# Minibinder variants against an RNase H type-1 domain

The target is an RNase H type-1 domain-containing protein from the Patescibacteria group.

Target sequence: MIKKLNIFTDGGARGNPGPSAIGIFIKDENGHRIASFGKKIGNSTNNIAEYKAVIYALSWIIENKKELSEDVRIDFFLDSNLVYSQIVGVFKIKSSELRSLLFKVREKESEIRAPINYSYIPREKNKEADKEVNLALDSEP

Starting binder: QSLEAFLPEMRRYMFRESRRRGYLRSEDDVRELERFIREVERAYREAEGEEEFEPPSLEDLIRAYERLLRRR

In silico complex, binder last:
Amino acid sequence: MIKKLNIFTDGGARGNPGPSAIGIFIKDENGHRIASFGKKIGNSTNNIAEYKAVIYALSWIIENKKELSEDVRIDFFLDSNLVYSQIVGVFKIKSSELRSLLFKVREKESEIRAPINYSYIPREKNKEADKEVNLALDSEP
Amino acid sequence: QSLEAFLPEMRRYMFRESRRRGYLRSEDDVRELERFIREVERAYREAEGEEEFEPPSLEDLIRAYERLLRRR
């Protein structure tokens, strides 16, 4: 059973707003890939896409709960300064839309009975999630 | 303008309150608080000028730090 999830999320738009996608890359503590996927999410902004990537990854955890040990630890890695800072509580949220998305993050977190930590990383350390965003945006309708 | 006045005040507040609340028991605790403060400073500087940026109160920051301490 899986004891550690290192979850890399990215969201992007071509245009802001514009066609958008999320990307998710998950590995264990040894660097072995557990999951990697992207998804188009329609037209949105970069910030909305970044939040939705976190929400989709949290949903993935809930859907795969049986594969996780009871003492699993979960680390998220984000390259968005704004989204990271709002999630960890060091920025206030002015936008009602982003506040609604944060509420969804909190709802998903409450369904997960494992410790969840969030870290900010430079974009160059988020290449796998970024690749999934671009693959999704480049895919045929 | 207010960022340059805010950041030194935030640093003084966080150390004073962390000491008063008993969070600074070792050199490791001091280093952890310093790491948190540097992360907040980085985040604020990167957000300077962004329309959606709104800094929290100092009370919000100490609460955020307390949540971090509870997760370790």

All structures and mutation effects here are computed predictions, not measurements.

## Trial 1: Phe36→Leu

Binder Phe36, in helix 2, rests against target Val90. The predicted effect of Phe36→Leu on target engagement is a large reduction relative to the parent (the best design so far, here the starting binder). The variant cannot be placed reliably on the target. Leucine may be too small to replace the aromatic ring against Val90.

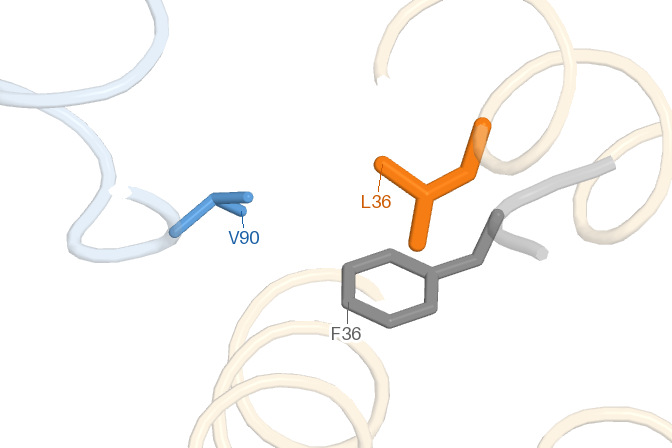
Phe36→Leu beside target Val90, with the old side chain gray, the new one orange and target residues blue. These views use one predicted model apiece and draw its polar contacts as dashes; a bond that most other predictions lack is treated as absent in the text.

## Trial 2: Phe53→Val

Binder Phe53, in the loop between helices 2 and 3, lies against target Phe91. Swapped into the parent, Phe53→Val leaves predicted binding about the same and is not kept. Valine still reaches Phe91, so a ring seems optional here. Binder Tyr44 gains contact with target Val90, while binder Glu52 leaves target Leu82.

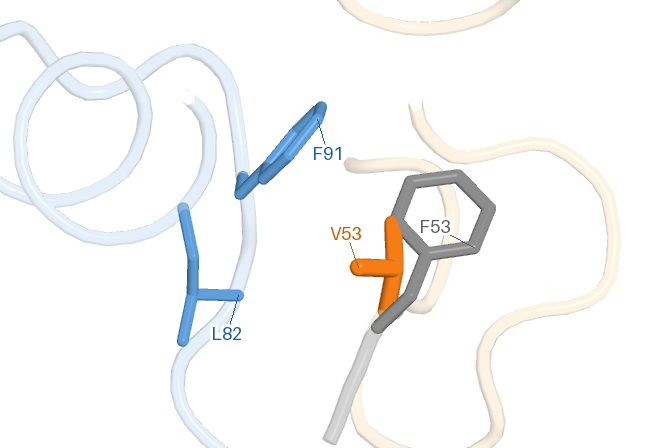
Phe53→Val with target Leu82 and Phe91.

## Trial 3: Arg71→Asn

Binder Arg71, in helix 3, only grazes target Ile116 and Asn117. Computed for Arg71→Asn: tighter binding, and the variant becomes the parent. Asn71 forms backbone-mediated hydrogen bonds with target Arg73 and Asn117. A short, neutral residue probably settles beside Arg73 more easily than another positive charge. The gain comes even though binder Arg67 now lies near the like-charged target Arg106.

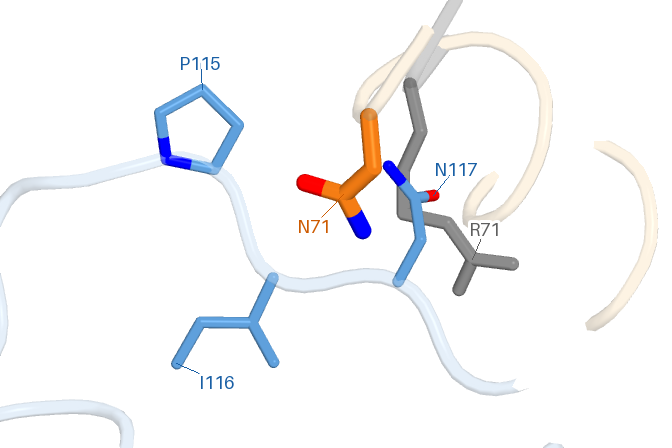
Arg71→Asn with target Pro115, Ile116 and Asn117.

## Trial 4: Leu61→Val and Arg72→Trp

Binder Leu61, in helix 3, contacts target Val90, and the binder's terminal Arg72 brushes target Arg73. Following Leu61→Val and Arg72→Trp, the complex is predicted to be less stable, so the parent stays.

Val61 has no lasting target contact, and Trp72 only skims Arg73. Binder Phe36 also loses Val90, although binder Asn71 gains a hydrogen bond to the backbone of target Ile116. Poorer burial of Val90 is the likely cost, but neither mutation is tested alone.

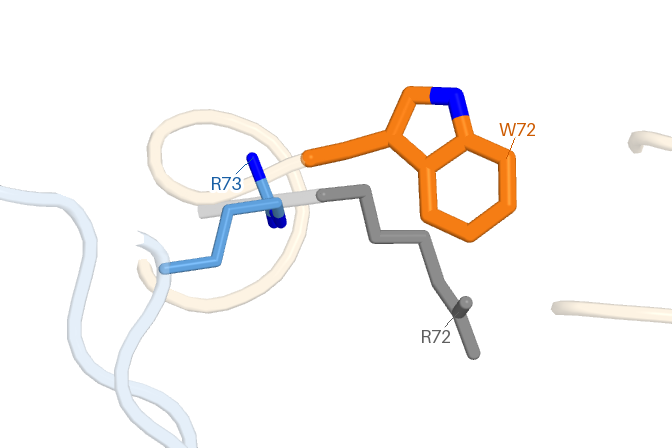
Arg72→Trp beside target Arg73.

## Trial 5: Arg42→Glu and Tyr44→Glu

In binder helix 2, Arg42 hydrogen-bonds to target Asn81 and leans on target Tyr120, while Tyr44 meets target Phe91. With glutamate at both positions, predicted engagement falls far below the parent's. No dependable binding mode emerges. Either reversing the charge at 42 or putting a carboxylate beside hydrophobic Phe91 could be responsible.

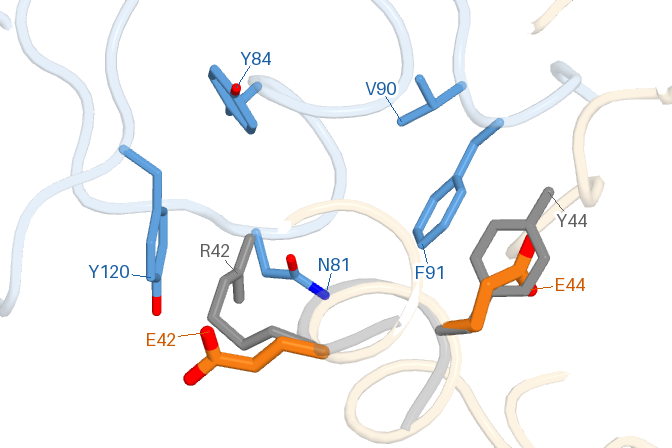
Arg42→Glu and Tyr44→Glu overlaid on the parent's pose, with target Asn81, Phe91 and Tyr120.

## Trial 6: Phe36→Leu and Arg67→Val

Binder Phe36 touches target Val90, and binder Arg67, in helix 3, sits near target Arg106. Swapped into the parent, Phe36→Leu and Arg67→Val severely impair predicted binding. The binder's placement is uncertain. Leu36 alone does similar damage in trial 1, so this says little about removing the charge at 67.

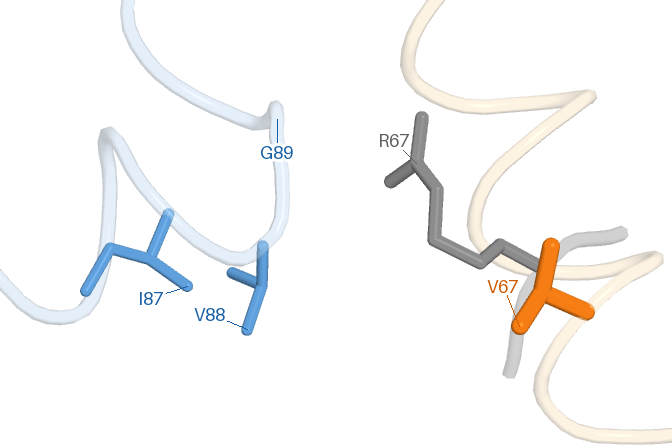
Arg67→Val overlaid on the parent's pose, with target Ile87, Val88 and Gly89.

## Trial 7: Phe36→Trp

The parent still sets Phe36 against target Val90. Computed for Phe36→Trp: tighter binding, and the mutation is carried forward.

Trp36 keeps that contact, and binder Tyr44 joins it on Val90. In the binder's loop, Pro56 reaches target Phe91 and Glu54 forms a salt bridge with target Lys92. The order of tryptophan over phenylalanine over leucine suggests that a broad aromatic surface helps seat the binder around Val90.

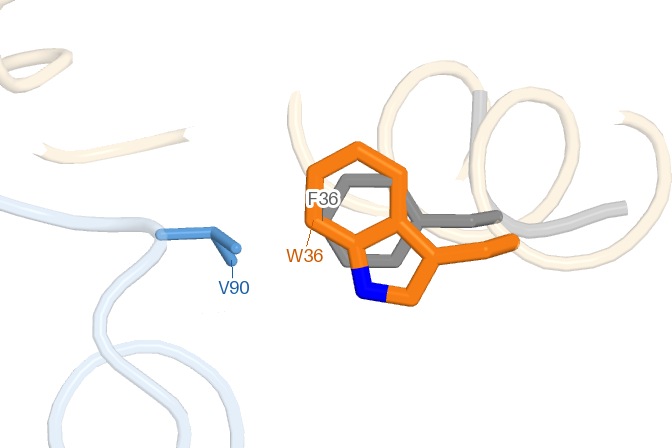
Phe36→Trp beside target Val90.

## Trial 8: Glu39→Asn

Binder Glu39, in helix 2, lies along target Tyr84. Following Glu39→Asn, the modelled complex is about equally stable, and Glu39 stays. Asn39 hydrogen-bonds to Tyr84, apparently an even trade for the packing.

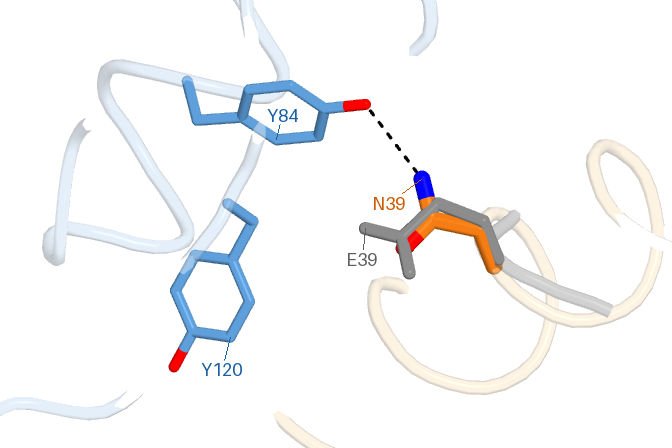
Glu39→Asn with target Tyr84 and Tyr120.

## Trial 9: Arg42→Lys

Binder Arg42 bonds to target Asn81 and rests on target Tyr120. The predicted effect of Arg42→Lys is sharply reduced engagement relative to the parent.

Lys42 finds no stable partner on the target, and binder Glu39 and Glu46 lose their packing against target Tyr84 and Asn81, respectively. Positive charge alone seems insufficient. Arginine's flat guanidinium group can lie against a ring and donate hydrogen bonds in ways that lysine's amine cannot match.

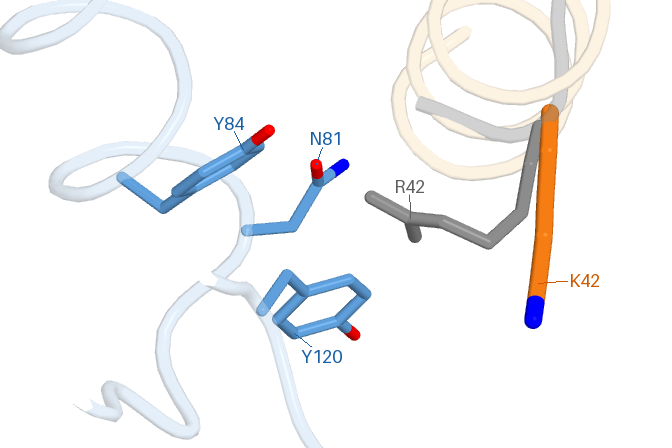
Arg42→Lys with target Asn81, Tyr84 and Tyr120.

## Trial 10: Glu39→Ile

Binder Glu39 contacts target Tyr84. Swapped into the parent, Glu39→Ile greatly weakens predicted binding. There is no trustworthy bound arrangement to inspect. Since glutamate and asparagine are both accepted, the site may need a polar group or lack room for a β-branched side chain.

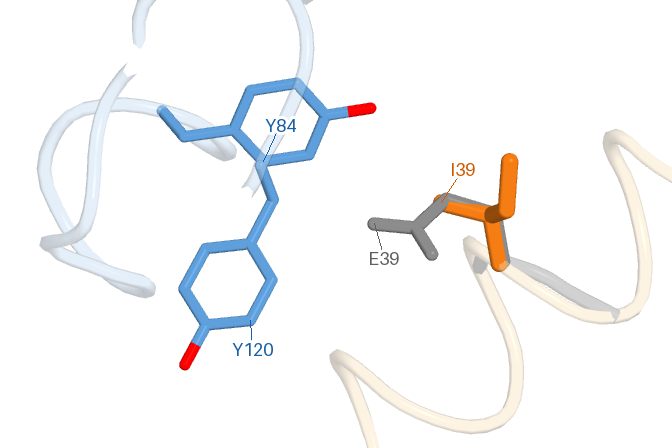
Glu39→Ile overlaid on the parent's pose, with target Tyr84 and Tyr120.

## Trial 11: Ala47→Ile

Binder Ala47, in helix 2, sits against target Phe91. Computed for Ala47→Ile: much weaker binding. The variant has no well-defined position on the target. The space beside Phe91 probably fits a methyl group and little more, so added bulk may push the helix away.

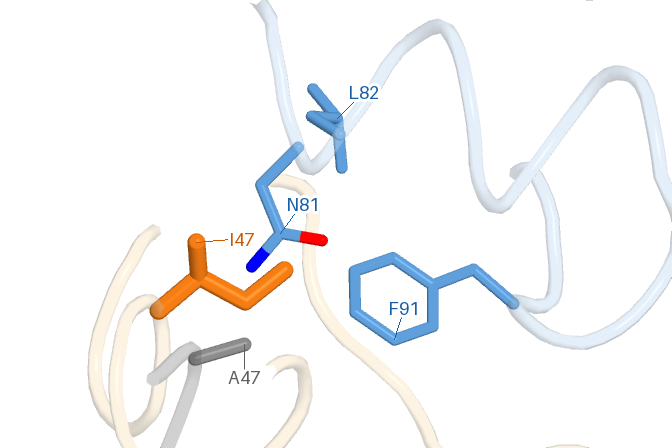
Ala47→Ile with target Asn81, Leu82 and Phe91.

## Trial 12: Glu46→Asp

Binder Glu46, in helix 2, touches target Asn81 and hydrogen-bonds to target Tyr120. Following Glu46→Asp, the complex is expected to be about as stable, and the parent is retained. The shorter aspartate scarcely reaches Asn81 and loses the bond to Tyr120, suggesting that these contacts add little in this parent.

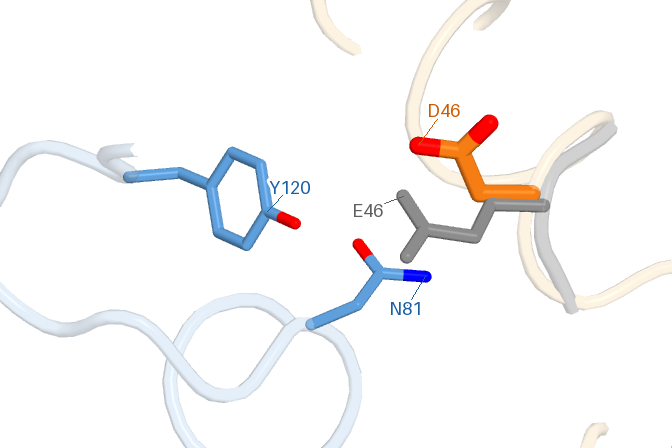
Glu46→Asp with target Asn81 and Tyr120.

## Trial 13: Ala64→Tyr

Binder Ala64, in helix 3, nestles against target Gly89. With Ala64→Tyr, predicted engagement is greatly reduced relative to the parent. No convincing complex forms. Glycine has no side chain and lets a helix approach closely, which probably leaves no room for a tyrosine ring.

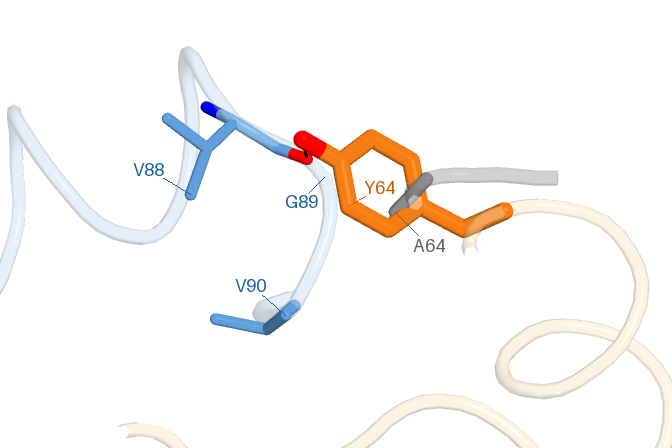
Ala64→Tyr with target Val88, Gly89 and Val90.

## Trial 14: Ala43→Leu and Pro56→Ala

Binder Ala43, in helix 2, has a backbone hydrogen bond to target Asn81 and touches target Phe91. Binder Pro56, in the loop, covers target Val90 and Phe91. Swapped into the parent, Ala43→Leu and Pro56→Ala strongly boost predicted binding, and both are carried forward.

Leu43 keeps the backbone bond and now fits against target Asn81, Tyr84 and Tyr120. Ala56 retains proline's packing and adds a backbone-to-backbone hydrogen bond with Val90, plausibly because alanine has the amide hydrogen that proline lacks. Either mutation, or both, could account for the gain.

Nearby, binder Glu46 gains a hydrogen bond to Asn81 and packing against Tyr120. Binder Arg42 gives up its bond to Asn81, and binder Glu39 leaves Tyr84.

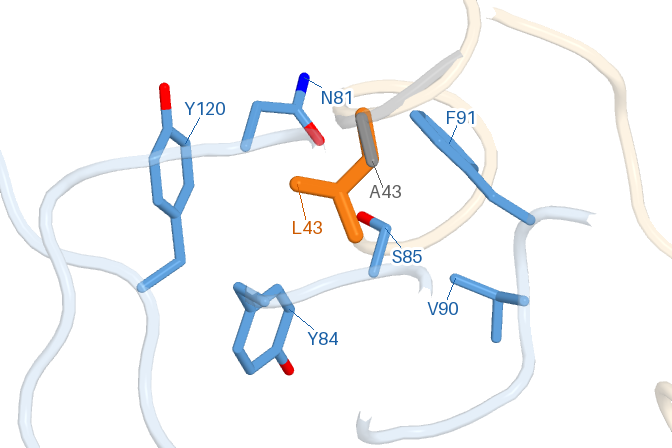
Ala43→Leu with target Asn81, Tyr84, Phe91 and Tyr120.

## Trial 15: Asn71→Ser

Binder Asn71 makes backbone-mediated hydrogen bonds with target Arg73 and Asn117. Computed for Asn71→Ser: essentially unaltered binding, so Asn71 stays. Serine keeps only the bond to Arg73, which suggests that a small polar residue is enough.

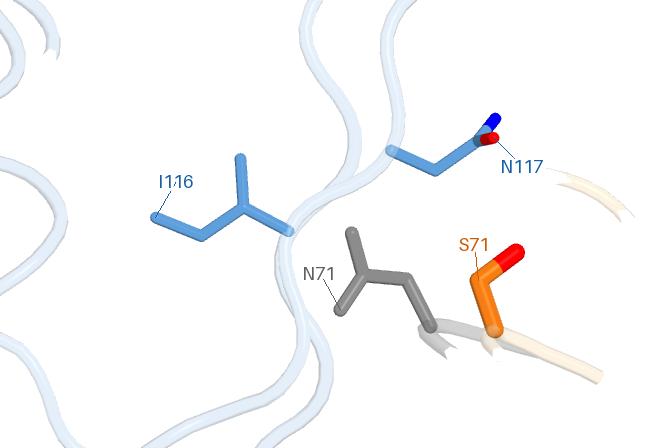
Asn71→Ser with target Ile116 and Asn117.

## Trial 16: Leu43→Val

Binder Leu43 contacts target Asn81, Tyr84 and Tyr120. Following Leu43→Val, the predicted complex is similarly stable, and leucine is retained. Valine keeps these partners and the backbone bond to Asn81, so either aliphatic side chain seems adequate. Binder Trp36 and Val40 lose contact with target Val90, and the contacts do not explain why this has no clear cost.

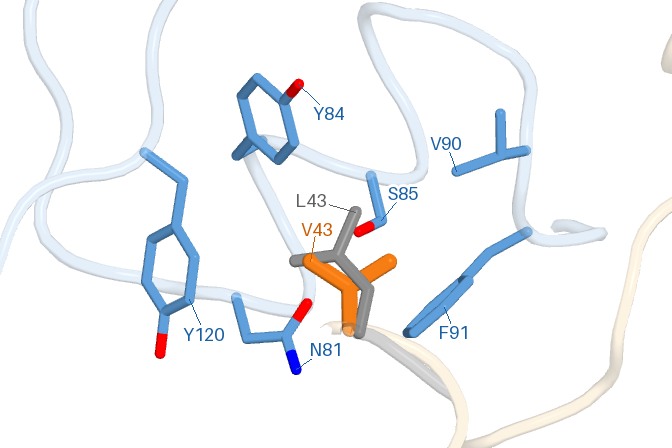
Leu43→Val with target Asn81, Tyr84, Val90 and Tyr120.

## Trial 17: Glu51→Tyr

Binder Glu51, in the loop, has a backbone hydrogen bond to target Lys94. Predicted engagement with Glu51→Tyr is comparable to the parent's, and the mutation is not kept. The bond persists with tyrosine, probably because it does not depend on the binder's side chain.

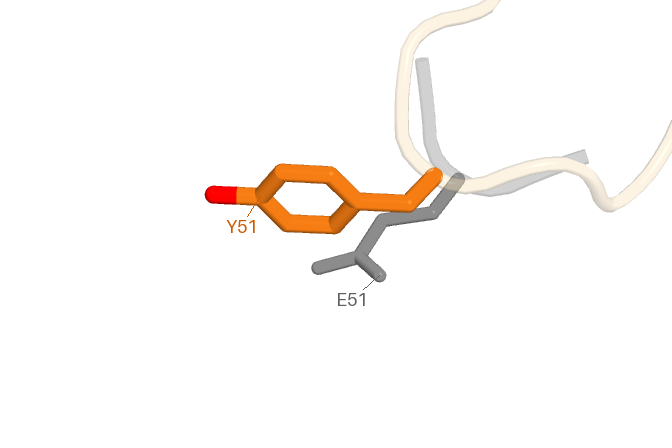
Glu51→Tyr, with no target residue near enough to be drawn.

## Trial 18: Ala56→Met and Leu61→Thr

Binder Ala56 pairs its backbone with target Val90 and touches both Val90 and Phe91, while binder Leu61 also meets Val90. Swapped into the parent, Ala56→Met and Leu61→Thr severely impair predicted binding.

Met56 still touches Val90 but loses Phe91 and the backbone bond. Thr61 makes no consistent contact, and binder Asn71 loses its bond to target Asn117. Methionine may crowd the loop, and threonine, like valine in trial 4, may be too short at 61. Their effects cannot be separated.

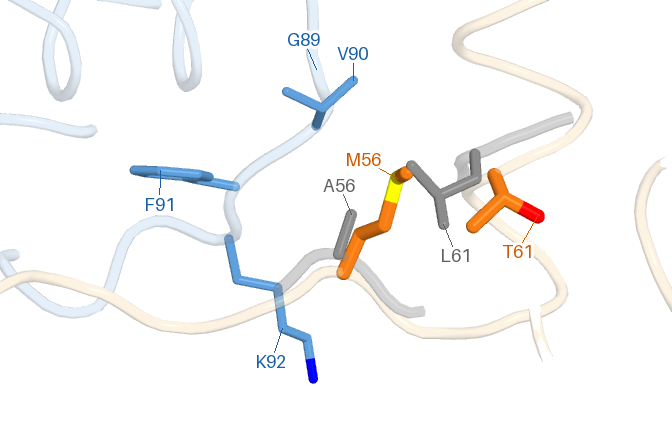
Ala56→Met and Leu61→Thr with target Gly89, Val90, Phe91 and Lys92.

## The best design

The design from trial 14 ranks best, with predicted binding far stronger than the starting binder's. It carries Phe36→Trp, Ala43→Leu, Pro56→Ala and Arg71→Asn.

Final sequence: QSLEAFLPEMRRYMFRESRRRGYLRSEDDVRELERWIREVERLYREAEGEEEFEPASLEDLIRAYERLLRNR

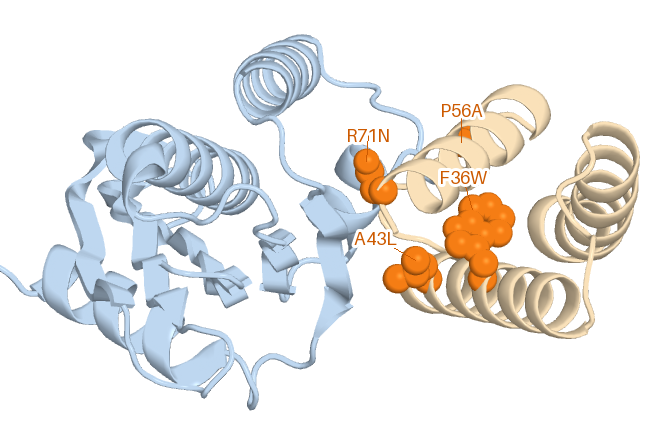
The final complex, with the target pale blue, the binder pale orange and side chains that differ from the start as orange spheres.

## What this target wants from a binder

The predictions favor a hydrophobic enclosure around target Val90 and Phe91. On the binder, this means a large aromatic at 36, with tryptophan the best tried, and phenylalanine or valine at 53. Tyr44, Ala56 and Leu61 also appear worth keeping, though these positions are changed only in pairs. In the favored loop, binder Ala56 and Glu54 bond backbone to backbone with target Val90 and Lys92, and Glu54 adds a salt bridge to that lysine.

Facing target Asn81, Tyr84 and Tyr120, the predictions favor arginine at binder position 42, leucine or valine at 43, and a polar residue at 39. Near target Arg73, asparagine or serine suits binder position 71. Binder positions 46 and 51 tolerate the substitutions tried.

The binder changes to avoid, as computed, are bulky replacements for Ala47 or Ala64, leucine at 36, isoleucine at 39 and lysine at 42. Shortening Leu61 is probably unfavorable too.